The target was 8-oxo-dGTP diphosphatase from Spirochaetaceae.

Target sequence: MPKSVAGIIKKDQKFLLGKRKPGGSIGGKWEFPGGKVESKESLEDALKREFLEELDVEIEVNKFIVMKDFSTNGHKFKLYAFYIDLKSDNIKYNEHDKFDYFTIDEIKKLGDNFADSDKLLLEHL

Starting antibody Fv, numbered sequentially along each chain: VH: DVQLQQSGAELVRPGASVKLSCKASGYSSTFRALHWVKQTPVHGLEWIGAIFRYPGSTAYSQKFKGKATKTADKSSSTAYMELRSLTSEDSAVYYCTIFDLNKDAWIYWGQGTLVTVSS VL: DIVMTQSPKSMSMSVGERVTLSCKASENIDDDVSWYQQKPEQSPKLLIYGASTRATGVPDRFTGSGSATDFTLTLSSVQAEDLADYYCGQDFDSTNTFGAGTKLELK

This is the structural model for those sequences.
Amino acid sequence: MPKSVAGIIKKDQKFLLGKRKPGGSIGGKWEFPGGKVESKESLEDALKREFLEELDVEIEVNKFIVMKDFSTNGHKFKLYAFYIDLKSDNIKYNEHDKFDYFTIDEIKKLGDNFADSDKLLLEHL
Amino acid sequence: DVQLQQSGAELVRPGASVKLSCKASGYSSTFRALHWVKQTPVHGLEWIGAIFRYPGSTAYSQKFKGKATKTADKSSSTAYMELRSLTSEDSAVYYCTIFDLNKDAWIYWGQGTLVTVSS
Amino acid sequence: DIVMTQSPKSMSMSVGERVTLSCKASENIDDDVSWYQQKPEQSPKLLIYGASTRATGVPDRFTGSGSATDFTLTLSSVQAEDLADYYCGQDFDSTNTFGAGTKLELK
């Protein structure tokens, strides 16, 4: 089963989201940063790699939150969410147009502008 | 060293409830989850469900929805599973076990708790 | 739920014989299979994960193979201490299921 990781950064009841650059299947949608786990890659290494690739930042992985199955049009994967901390506030925008902090209620108001698989995580935050 | 110490054997009447415990020590929960498994001679090993860190964040086998309720102590050292409306079909050995999220396998198992439902 | 079908249900073997245990999934589960040994009066013990990777400390006479729906556990030369029940388990999706087991007895 394919696996994906999501890094959850919480400050003052708000959560860091990134808005994907235009293009691709989820272009323009907000998401918790993360990505696909590569062959023979651990979940921790995938989180660290994705944050280096997408934000050019080191992270510390703190707590496992939940695993959720996601299926769309016969494509299945397991989404693993972790609370993490950024080791620096100097981030790059390699794959995203914006980063911002949202409350849960603000995320819910994004509707179709929020990544579908990440909606499964909200009740566990 | 990881240790999973389960509560002692239970002899209970039909219709009652029982609450089983599993005390886990010596393991990092960051990349692991606690699961429960039922064992009978007829059916072998049957997965009951998983406890994730967030309360109410559980996955259950379809067979055990409504039968089993899982909770964890907020100190995260002890997990509980309550079985309700007991029948003779609930007589079994119940294991707590640690699932490794990177290996995709049940890597550590408790000693098991025997539950006997007898009229 | 994904059904895991193990065969045979039981078998009797002599020390030194080669044994092959079968586990078949009701649908394609890639290599998301693990194998467990349970000796009498003991808890299950992980033998193989990812269909073919031996867990630490497992003797090399235990070999896991297969993919998709058909999986096998092979003992190249059965030893007296291999008397146990053997289970396959899957975690392909969150339904997680085990086979009914194969009982290995020694003559």
């Amino acid at each position: 089963m394919p696996k994906s990781v999501a890094g959850i950064i919480k400050k003052d009841q708000k959560f860091l989201l990134g808005k994907r650059k235009p293009g691709g299947s989820i272009g323009g949608k907000w998401e918790f940063p993360g990505g696909k786990v590569e062959s023979k890659e651990s979940l921790e290494d995938a989180l660290k790699r994705e944050f280096l690739e997408e934000l050019d930042v080191e992270i510390e992985v703190n707590k496992f939150i939940v695993m959720k199955d996601f299926s769309t049009n016969g494509h299945k994967f397991k989404l693993y969410a972790f609370y993490i901390d950024l080791k620096s506030d100097n981030i790059k925008y390699n794959e995203h147009d914006k980063f911002d902090y949202f409350t849960i209620d603000e995320i819910k108001k994004l509707g179709d502008n929020f990544a579908d698989s990440d909606k499964l995580l909200l009740e566990h935050l | 060293d990881v240790q999973l110490q389960q509560s002692g054997a239970e002899l209970v009447r039909p219709g009652a409830s029982v609450k089983l415990s599993c005390k886990a020590s010596g393991y990092s929960s960051t990349f692991r989850a606690l699961h429960w498994v039922k064992q009978t001679p007829v059916h072998g090993l049957e997965w009951i469900g998983a406890i994730f860190r967030y309360p109410g964040s559980t996955a259950y086998s379809q067979k055990f929805k409504g039968k089993a309720t899982k909770t964890a102590d907020k100190s995260s050292s002890t997990a509980y599973m309550e079985l309700r409306s007991l029948t003779s079909e609930d007589s079994a050995v119940y294991y707590c076990t640690i699932f490794d999220l990177n290996k995709d396998a049940w890597i550590y198992w408790g000693q098991g708790t025997l539950v006997t439902v007898s009229s | 739920d994904i059904v895991m079908t193990q065969s045979p249900k039981s078998m009797s073997m002599s020390v030194g014989e080669r044994v092959t245990l079968s586990c078949k999934a009701s649908e394609n589960i890639d290599d998301d299979v693990s194998w467990y040994q349970q000796k009498p009066e003991q808890s299950p013990k992980l033998l193989i994960y990812g269909a073919s990777t031996r867990a630490t400390g497992v003797p090399d006479r235990f070999t896991g193979s297969g993919s998709a729906t058909d999986f096998t556990l092979t003992l190249s030369s059965v030893q007296a201490e291999d008397l146990a029940d053997y289970y396959c388990g899957q975690d392909f999706d969150s339904t997680n299921t085990f086979g009914a087991g194969t009982k290995l007895e020694l003559k």

Every structure and outcome here came from computational prediction, and none was measured in an assay.

Relative to the starting design, the first baseline, light-chain D30M was predicted to strongly disfavor complex formation. In CDR-L1, Asp30 had only grazed the target's N-terminal Met1. The longer, nonpolar Met30 packed against it, but the antibody settled into a different pose, so the added contact could not be read as a local gain. The baseline was kept.

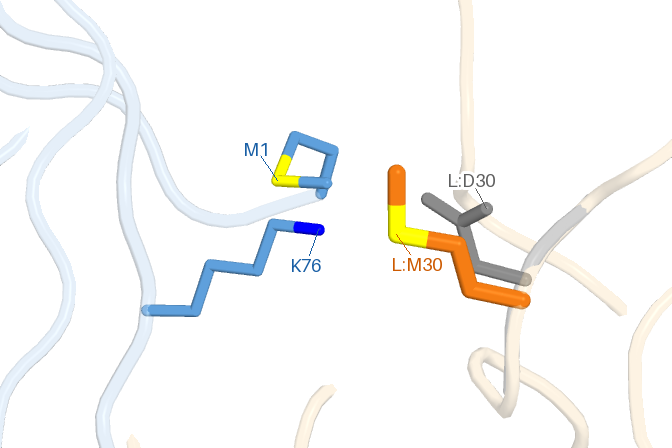
Light-chain D30M near target Met1 and Lys76, with the old binder overlaid on the new pose, the old side chain in gray, the new one in orange and target residues in blue. Only one of the repeated predictions is pictured each time, with dashes for its possible hydrogen bonds; the discussion ignores those that don't recur across predictions.

Heavy-chain F31L probably impaired binding by a wide margin. Phe31, in CDR-H1, had lain across target Leu43 and Glu44 on a helix, along with Val61 and Phe82. Leu31 reached only Glu44 and Phe82, and heavy-chain Phe52 lost its packing on target Val66. Leucine preserved the hydrophobicity but apparently could not span this patch as the flat ring had.

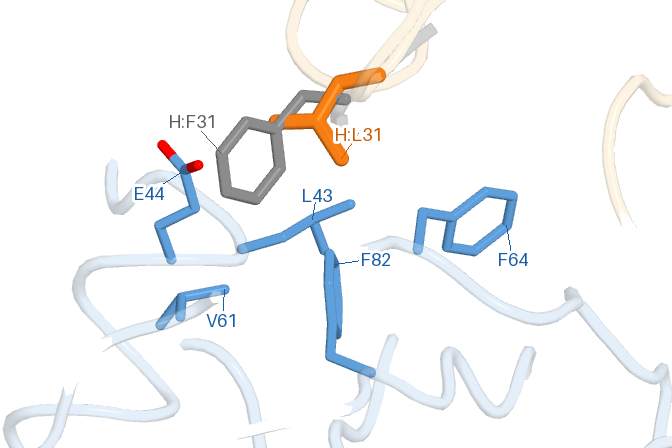
Heavy-chain F31L with target Leu43, Glu44, Val61, Phe64 and Phe82.

With light-chain F92S, the antibody was predicted to bind much more loosely. The CDR-L3 ring had packed against target Met1, whereas Ser92 made no lasting contact and the pose changed. A small polar side chain offers little surface to a methionine, and losing that packing may have unsettled this end of the interface.

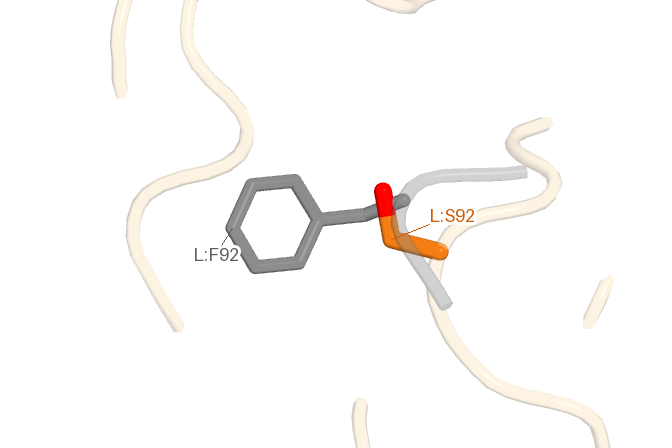
Light-chain F92S, with the old binder overlaid on the new pose and no target residue near enough to draw.

Against the same baseline, heavy-chain F31V/N102D seemed to strongly disfavor the modelled complex. Val31 held none of the ring's contacts, and the pose shifted. In CDR-H3, Asp102 still packed on target Ser42 and hydrogen-bonded to the backbone of target Leu43, as Asn102 had. The lost packing was the visible damage, but a new negative charge near target Glu44 could also have contributed, and the round did not separate the two.

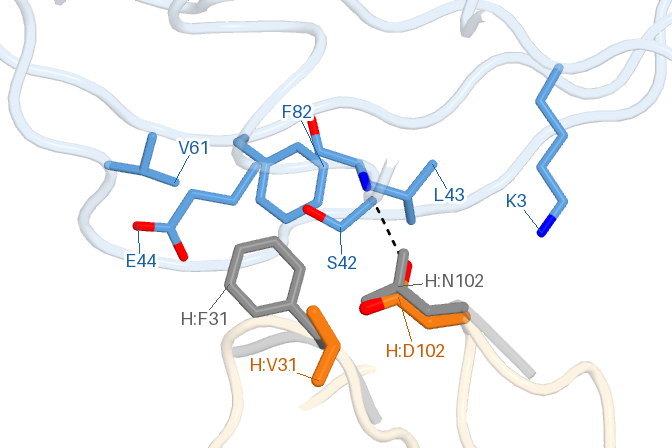
Heavy-chain F31V/N102D with target Ser42, Leu43, Glu44, Val61 and Phe82.

Heavy-chain F52Y improved predicted binding and became the baseline. Like the phenylalanine before it, Tyr52 in CDR-H2 packed on target Phe64 and Val66, and nearby heavy-chain Pro55 gained packing on target His124. No hydrogen bond from the new hydroxyl to the target appeared. The benefit may have come from a small adjustment of the loop, though the contacts did not settle this.

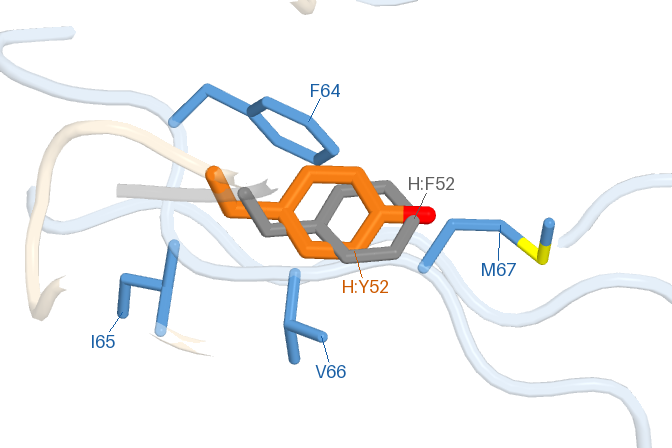
Heavy-chain F52Y beside target Phe64, Ile65, Val66 and Met67.

The next round, heavy-chain P55S, gave a design expected to bind more tightly, and it too was carried forward. Pro55 had rested on target Ile65 and His124. Ser55 gave up the histidine, stayed against Ile65 and formed a hydrogen bond to its backbone. Proline has no hydrogen-bond donor, so serine plausibly satisfied an exposed backbone group on this target strand that the ring could only cover.

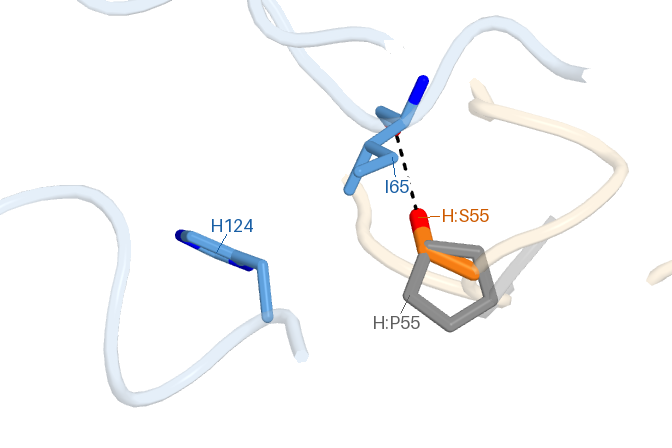
Heavy-chain P55S with target Ile65 and His124.

Relative to this baseline, heavy-chain F31V alone was predicted to disfavor complex formation. Val31 touched target Glu44, Phe64 and Phe82 but missed Leu43 and Val61. Heavy-chain Thr30 lost its hydrogen bond to the backbone of target Asn62, and heavy-chain Leu101 came off target Leu43. A new hydrogen bond from heavy-chain Asn102 to target Glu44 did not make up the difference. As with leucine, an aliphatic side chain seemed too small for the patch.

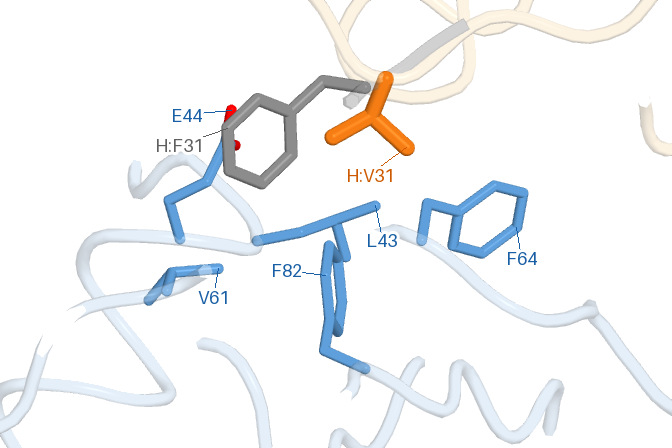
Heavy-chain F31V with target Leu43, Glu44, Val61, Phe64 and Phe82.

Heavy-chain S55G probably weakened binding. Gly55 kept neither the packing on target Ile65 nor the hydrogen bond to its backbone. This suggested that the earlier gain had come from something serine supplied, beyond simply freeing the loop from proline.

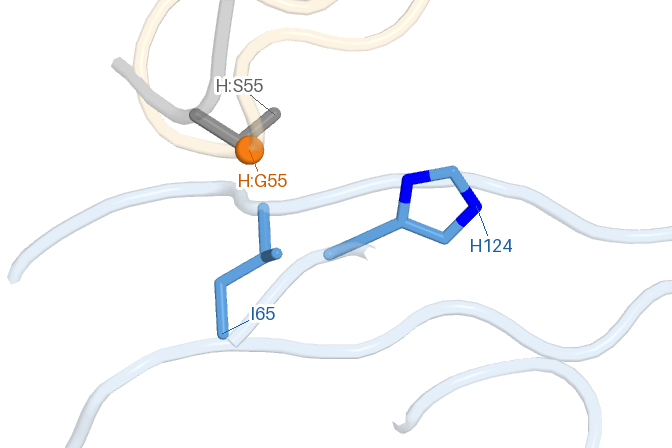
Heavy-chain S55G near target Ile65 and His124.

For heavy-chain D104F, the prediction was much looser binding. Asp104, in CDR-H3, had formed a salt bridge with target Lys3, and with phenylalanine there the complex could not be modelled with confidence. Removing the charge partner and adding a bulky ring were both plausible causes, but there were no reliable new contacts to interpret.

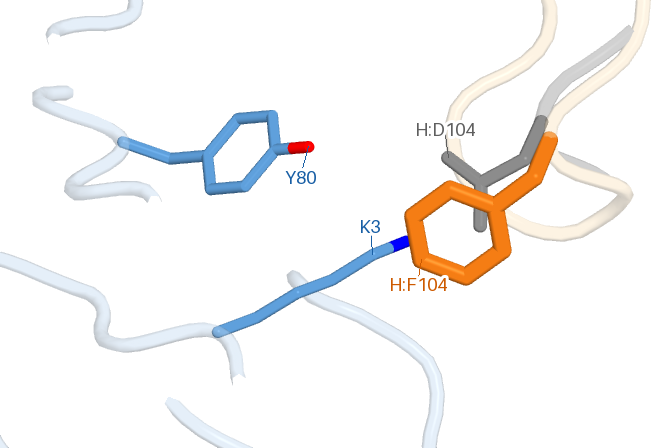
Heavy-chain D104F overlaid on the earlier design's pose, with target Lys3 and Tyr80.

Compared with the baseline, heavy-chain T30N/Y54F appeared to strongly disfavor the computed complex. Thr30 had hydrogen-bonded to the backbone of target Asn62, while Asn30 found no stable partner. Tyr54, in CDR-H2, had packed on target Lys63 and Tyr83, but Phe54 lay against target Glu53 in a shifted pose. Heavy-chain Phe31 also lost target Val61. Both changes looked conservative, and neither could be blamed individually.

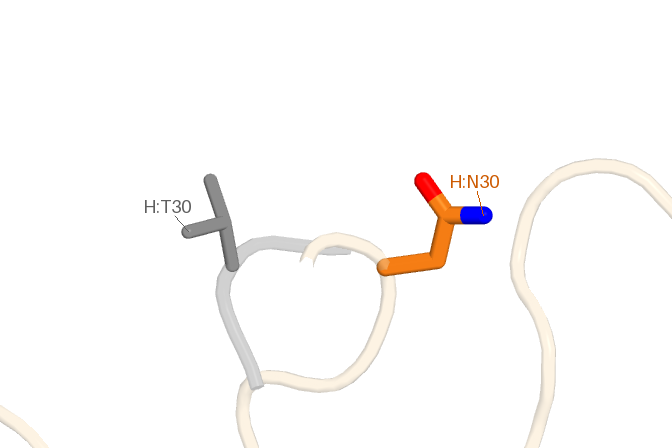
Heavy-chain T30N from the T30N/Y54F pair, with the old binder overlaid on the new pose and no target residue within drawing range.

Light-chain D91T/F92Y improved predicted binding, and the pair entered the baseline. In CDR-L3, Thr91 gave up the aspartate's salt bridge with target Lys78 but kept the hydrogen bond from its own backbone to that lysine. Tyr92 retained the ring's packing on target Met1 and added a backbone hydrogen bond to Lys78, so backbone groups seemed able to hold the lysine without a countercharge at 91.

The heavy-chain contacts rearranged as well. Arg32 gained a salt bridge with target Glu44 and packing on target Phe64, and Asn102 hydrogen-bonded to Glu44. Meanwhile Phe31 left target Leu43 and Glu44, and Thr30 lost its bond to target Asn62. The gain belonged to the two changes together.

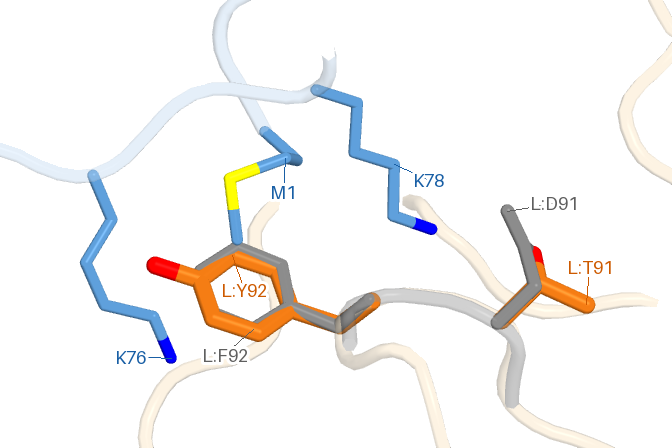
Light-chain D91T/F92Y with target Met1, Lys76 and Lys78.

With heavy-chain S55D, the design was expected to bind more loosely than the new baseline. Asp55 hydrogen-bonded to target His124 but lost both the packing and the backbone bond at target Ile65. A carboxylate normally cannot donate a hydrogen bond, which may explain why it could not stand in for serine. Heavy-chain Phe31 returned to target Leu43, Glu44 and Val61, while the newly gained contacts of heavy-chain Arg32 and Asn102 disappeared.

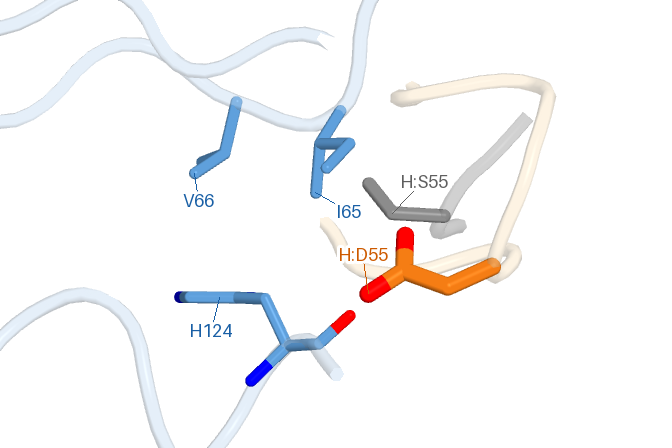
Heavy-chain S55D with target Ile65, Val66 and His124.

Relative to the baseline, light-chain Y92V was predicted to strongly disfavor complex formation. Val92 still packed on target Met1, but its backbone no longer bonded to target Lys78. In the heavy chain, Arg32 and Asn102 again released target Glu44, as Thr30 and Phe31 resumed their earlier contacts. Taken with the serine result, this suggested that position 92 needed an aromatic ring, and that merely touching the methionine was not enough.

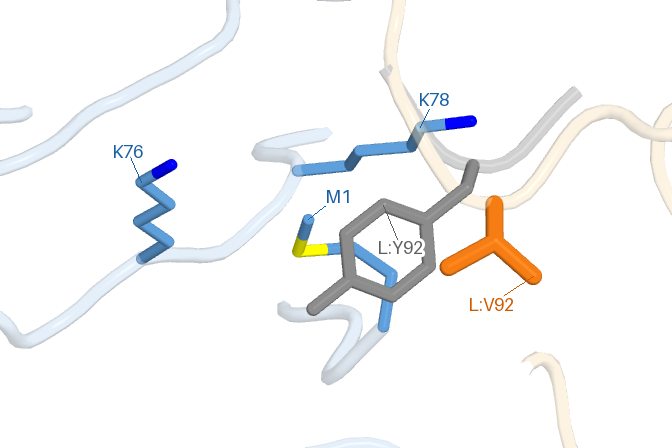
Light-chain Y92V with target Met1, Lys76 and Lys78.

Heavy-chain S55N/L101V probably impaired binding severely. Asn55 left target Ile65 and hydrogen-bonded to the backbone of target His124. In CDR-H3, Val101 kept the leucine's packing on target Leu43 and Phe64 and also touched target Tyr80. Heavy-chain Phe31 regained packing, while heavy-chain Arg32 and Asn102 lost target Glu44. Leaving Ile65 fitted the other setbacks at position 55, but the shorter, branched valine could have shared the cost.

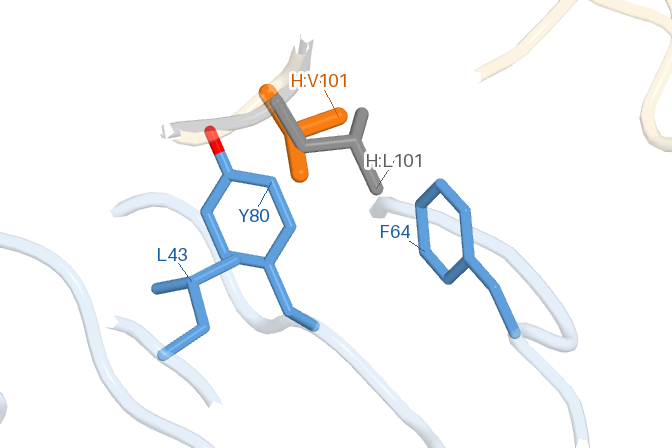
Heavy-chain L101V from the S55N/L101V pair, with target Leu43, Phe64 and Tyr80.

In the heavy-chain Y54I round, predicted binding was looser. Ile54 packed on the same target residues as the tyrosine, Lys63 and Tyr83, so the local contacts did not explain the result. A flat ring may have fitted better against the lysine's aliphatic stem and the target's own ring. The heavy-chain contacts at target Glu44 again switched from Arg32 and Asn102 to Phe31.

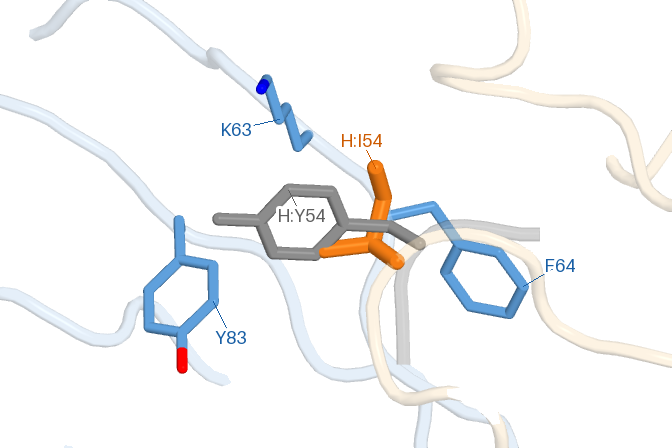
Heavy-chain Y54I with target Lys63, Phe64 and Tyr83.

Set against the baseline, heavy-chain Y52F/light-chain D93N seemed to disfavor the modelled complex. Phe52 still packed on target Phe64 and Val66. In CDR-L3, Asp93 had only brushed target Lys78, and Asn93 made similarly faint contact with target Met1, Asp69 and Lys78. The switch at target Glu44 recurred. The result agreed with the earlier preference for heavy-chain Tyr52, although removing a negative charge near the lysine might also have mattered.

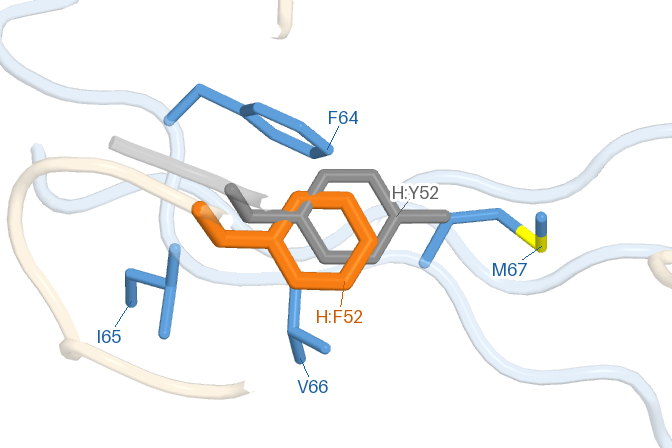
Heavy-chain Y52F from the pair with light-chain D93N, beside target Phe64, Ile65, Val66 and Met67.

Heavy-chain R32K probably made no difference to binding, and the baseline stood. In CDR-H1, Lys32 kept the packing on target Phe64 but did not form the arginine's salt bridge with target Glu44. That bridge had vanished in several weaker designs, yet here it was lost at no evident cost. Its disappearance was therefore unlikely to explain those setbacks by itself.

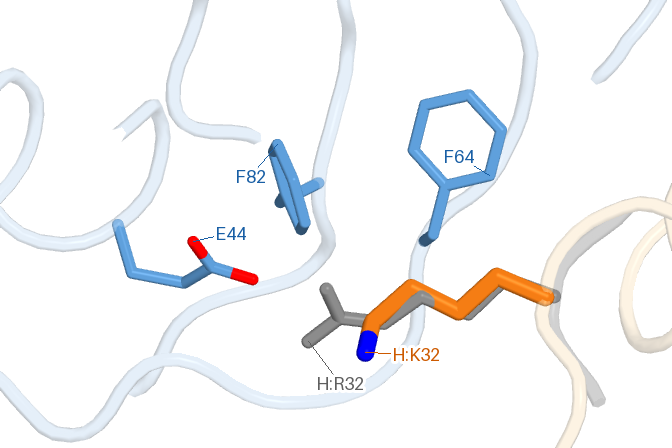
Heavy-chain R32K with target Glu44, Phe64 and Phe82.

The best design overall carried heavy-chain F52Y/P55S and light-chain D91T/F92Y. It was predicted to bind far better than the starting antibody, with a confidently modelled interface.

Final sequence: VH: DVQLQQSGAELVRPGASVKLSCKASGYSSTFRALHWVKQTPVHGLEWIGAIYRYSGSTAYSQKFKGKATKTADKSSSTAYMELRSLTSEDSAVYYCTIFDLNKDAWIYWGQGTLVTVSS VL: DIVMTQSPKSMSMSVGERVTLSCKASENIDDDVSWYQQKPEQSPKLLIYGASTRATGVPDRFTGSGSATDFTLTLSSVQAEDLADYYCGQTYDSTNTFGAGTKLELK

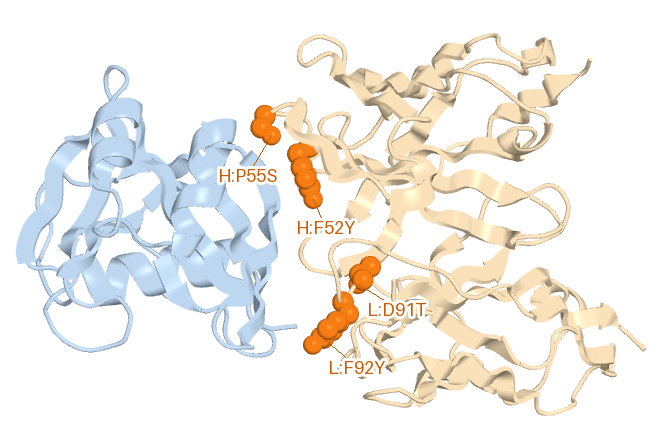
The final complex, with the target in pale blue, the antibody in pale orange and the side chains that differ from the start as orange spheres.

The predictions favored a binder that covered the target's stretch from Lys63 to Val66 with aromatic rings and a small hydrogen-bond donor. In the heavy chain, that meant Tyr52 on target Phe64 and Val66, Tyr54 on target Lys63 and Tyr83, and Ser55 at the backbone of target Ile65. Beside these, heavy-chain Ser57 bonded to target His124, Leu101 packed on target Leu43 and Phe64, and Asn102 engaged target Ser42 to Glu44. Heavy-chain position 32 accepted arginine or lysine against target Phe64. In the light chain, the favored arrangement had an aromatic residue at 92 on target Met1, the backbones of Thr91 and Tyr92 holding target Lys78, and Asp30 and Asp32 bonding to the backbone of Met1.

The predictions argued against replacing the rings at heavy-chain 31 and 54 or light-chain 92 with smaller side chains, and against residues at heavy-chain 55 that missed the backbone of target Ile65. They also disfavored large hydrophobic replacements for light-chain Asp30 and heavy-chain Asp104. Heavy-chain Phe31 and Asp104 were not among the final design's main contacts, but the earlier rounds supported leaving them in place. Salt bridges were an uneven guide, since those to target Lys78 and Glu44 could each be given up without a net predicted loss.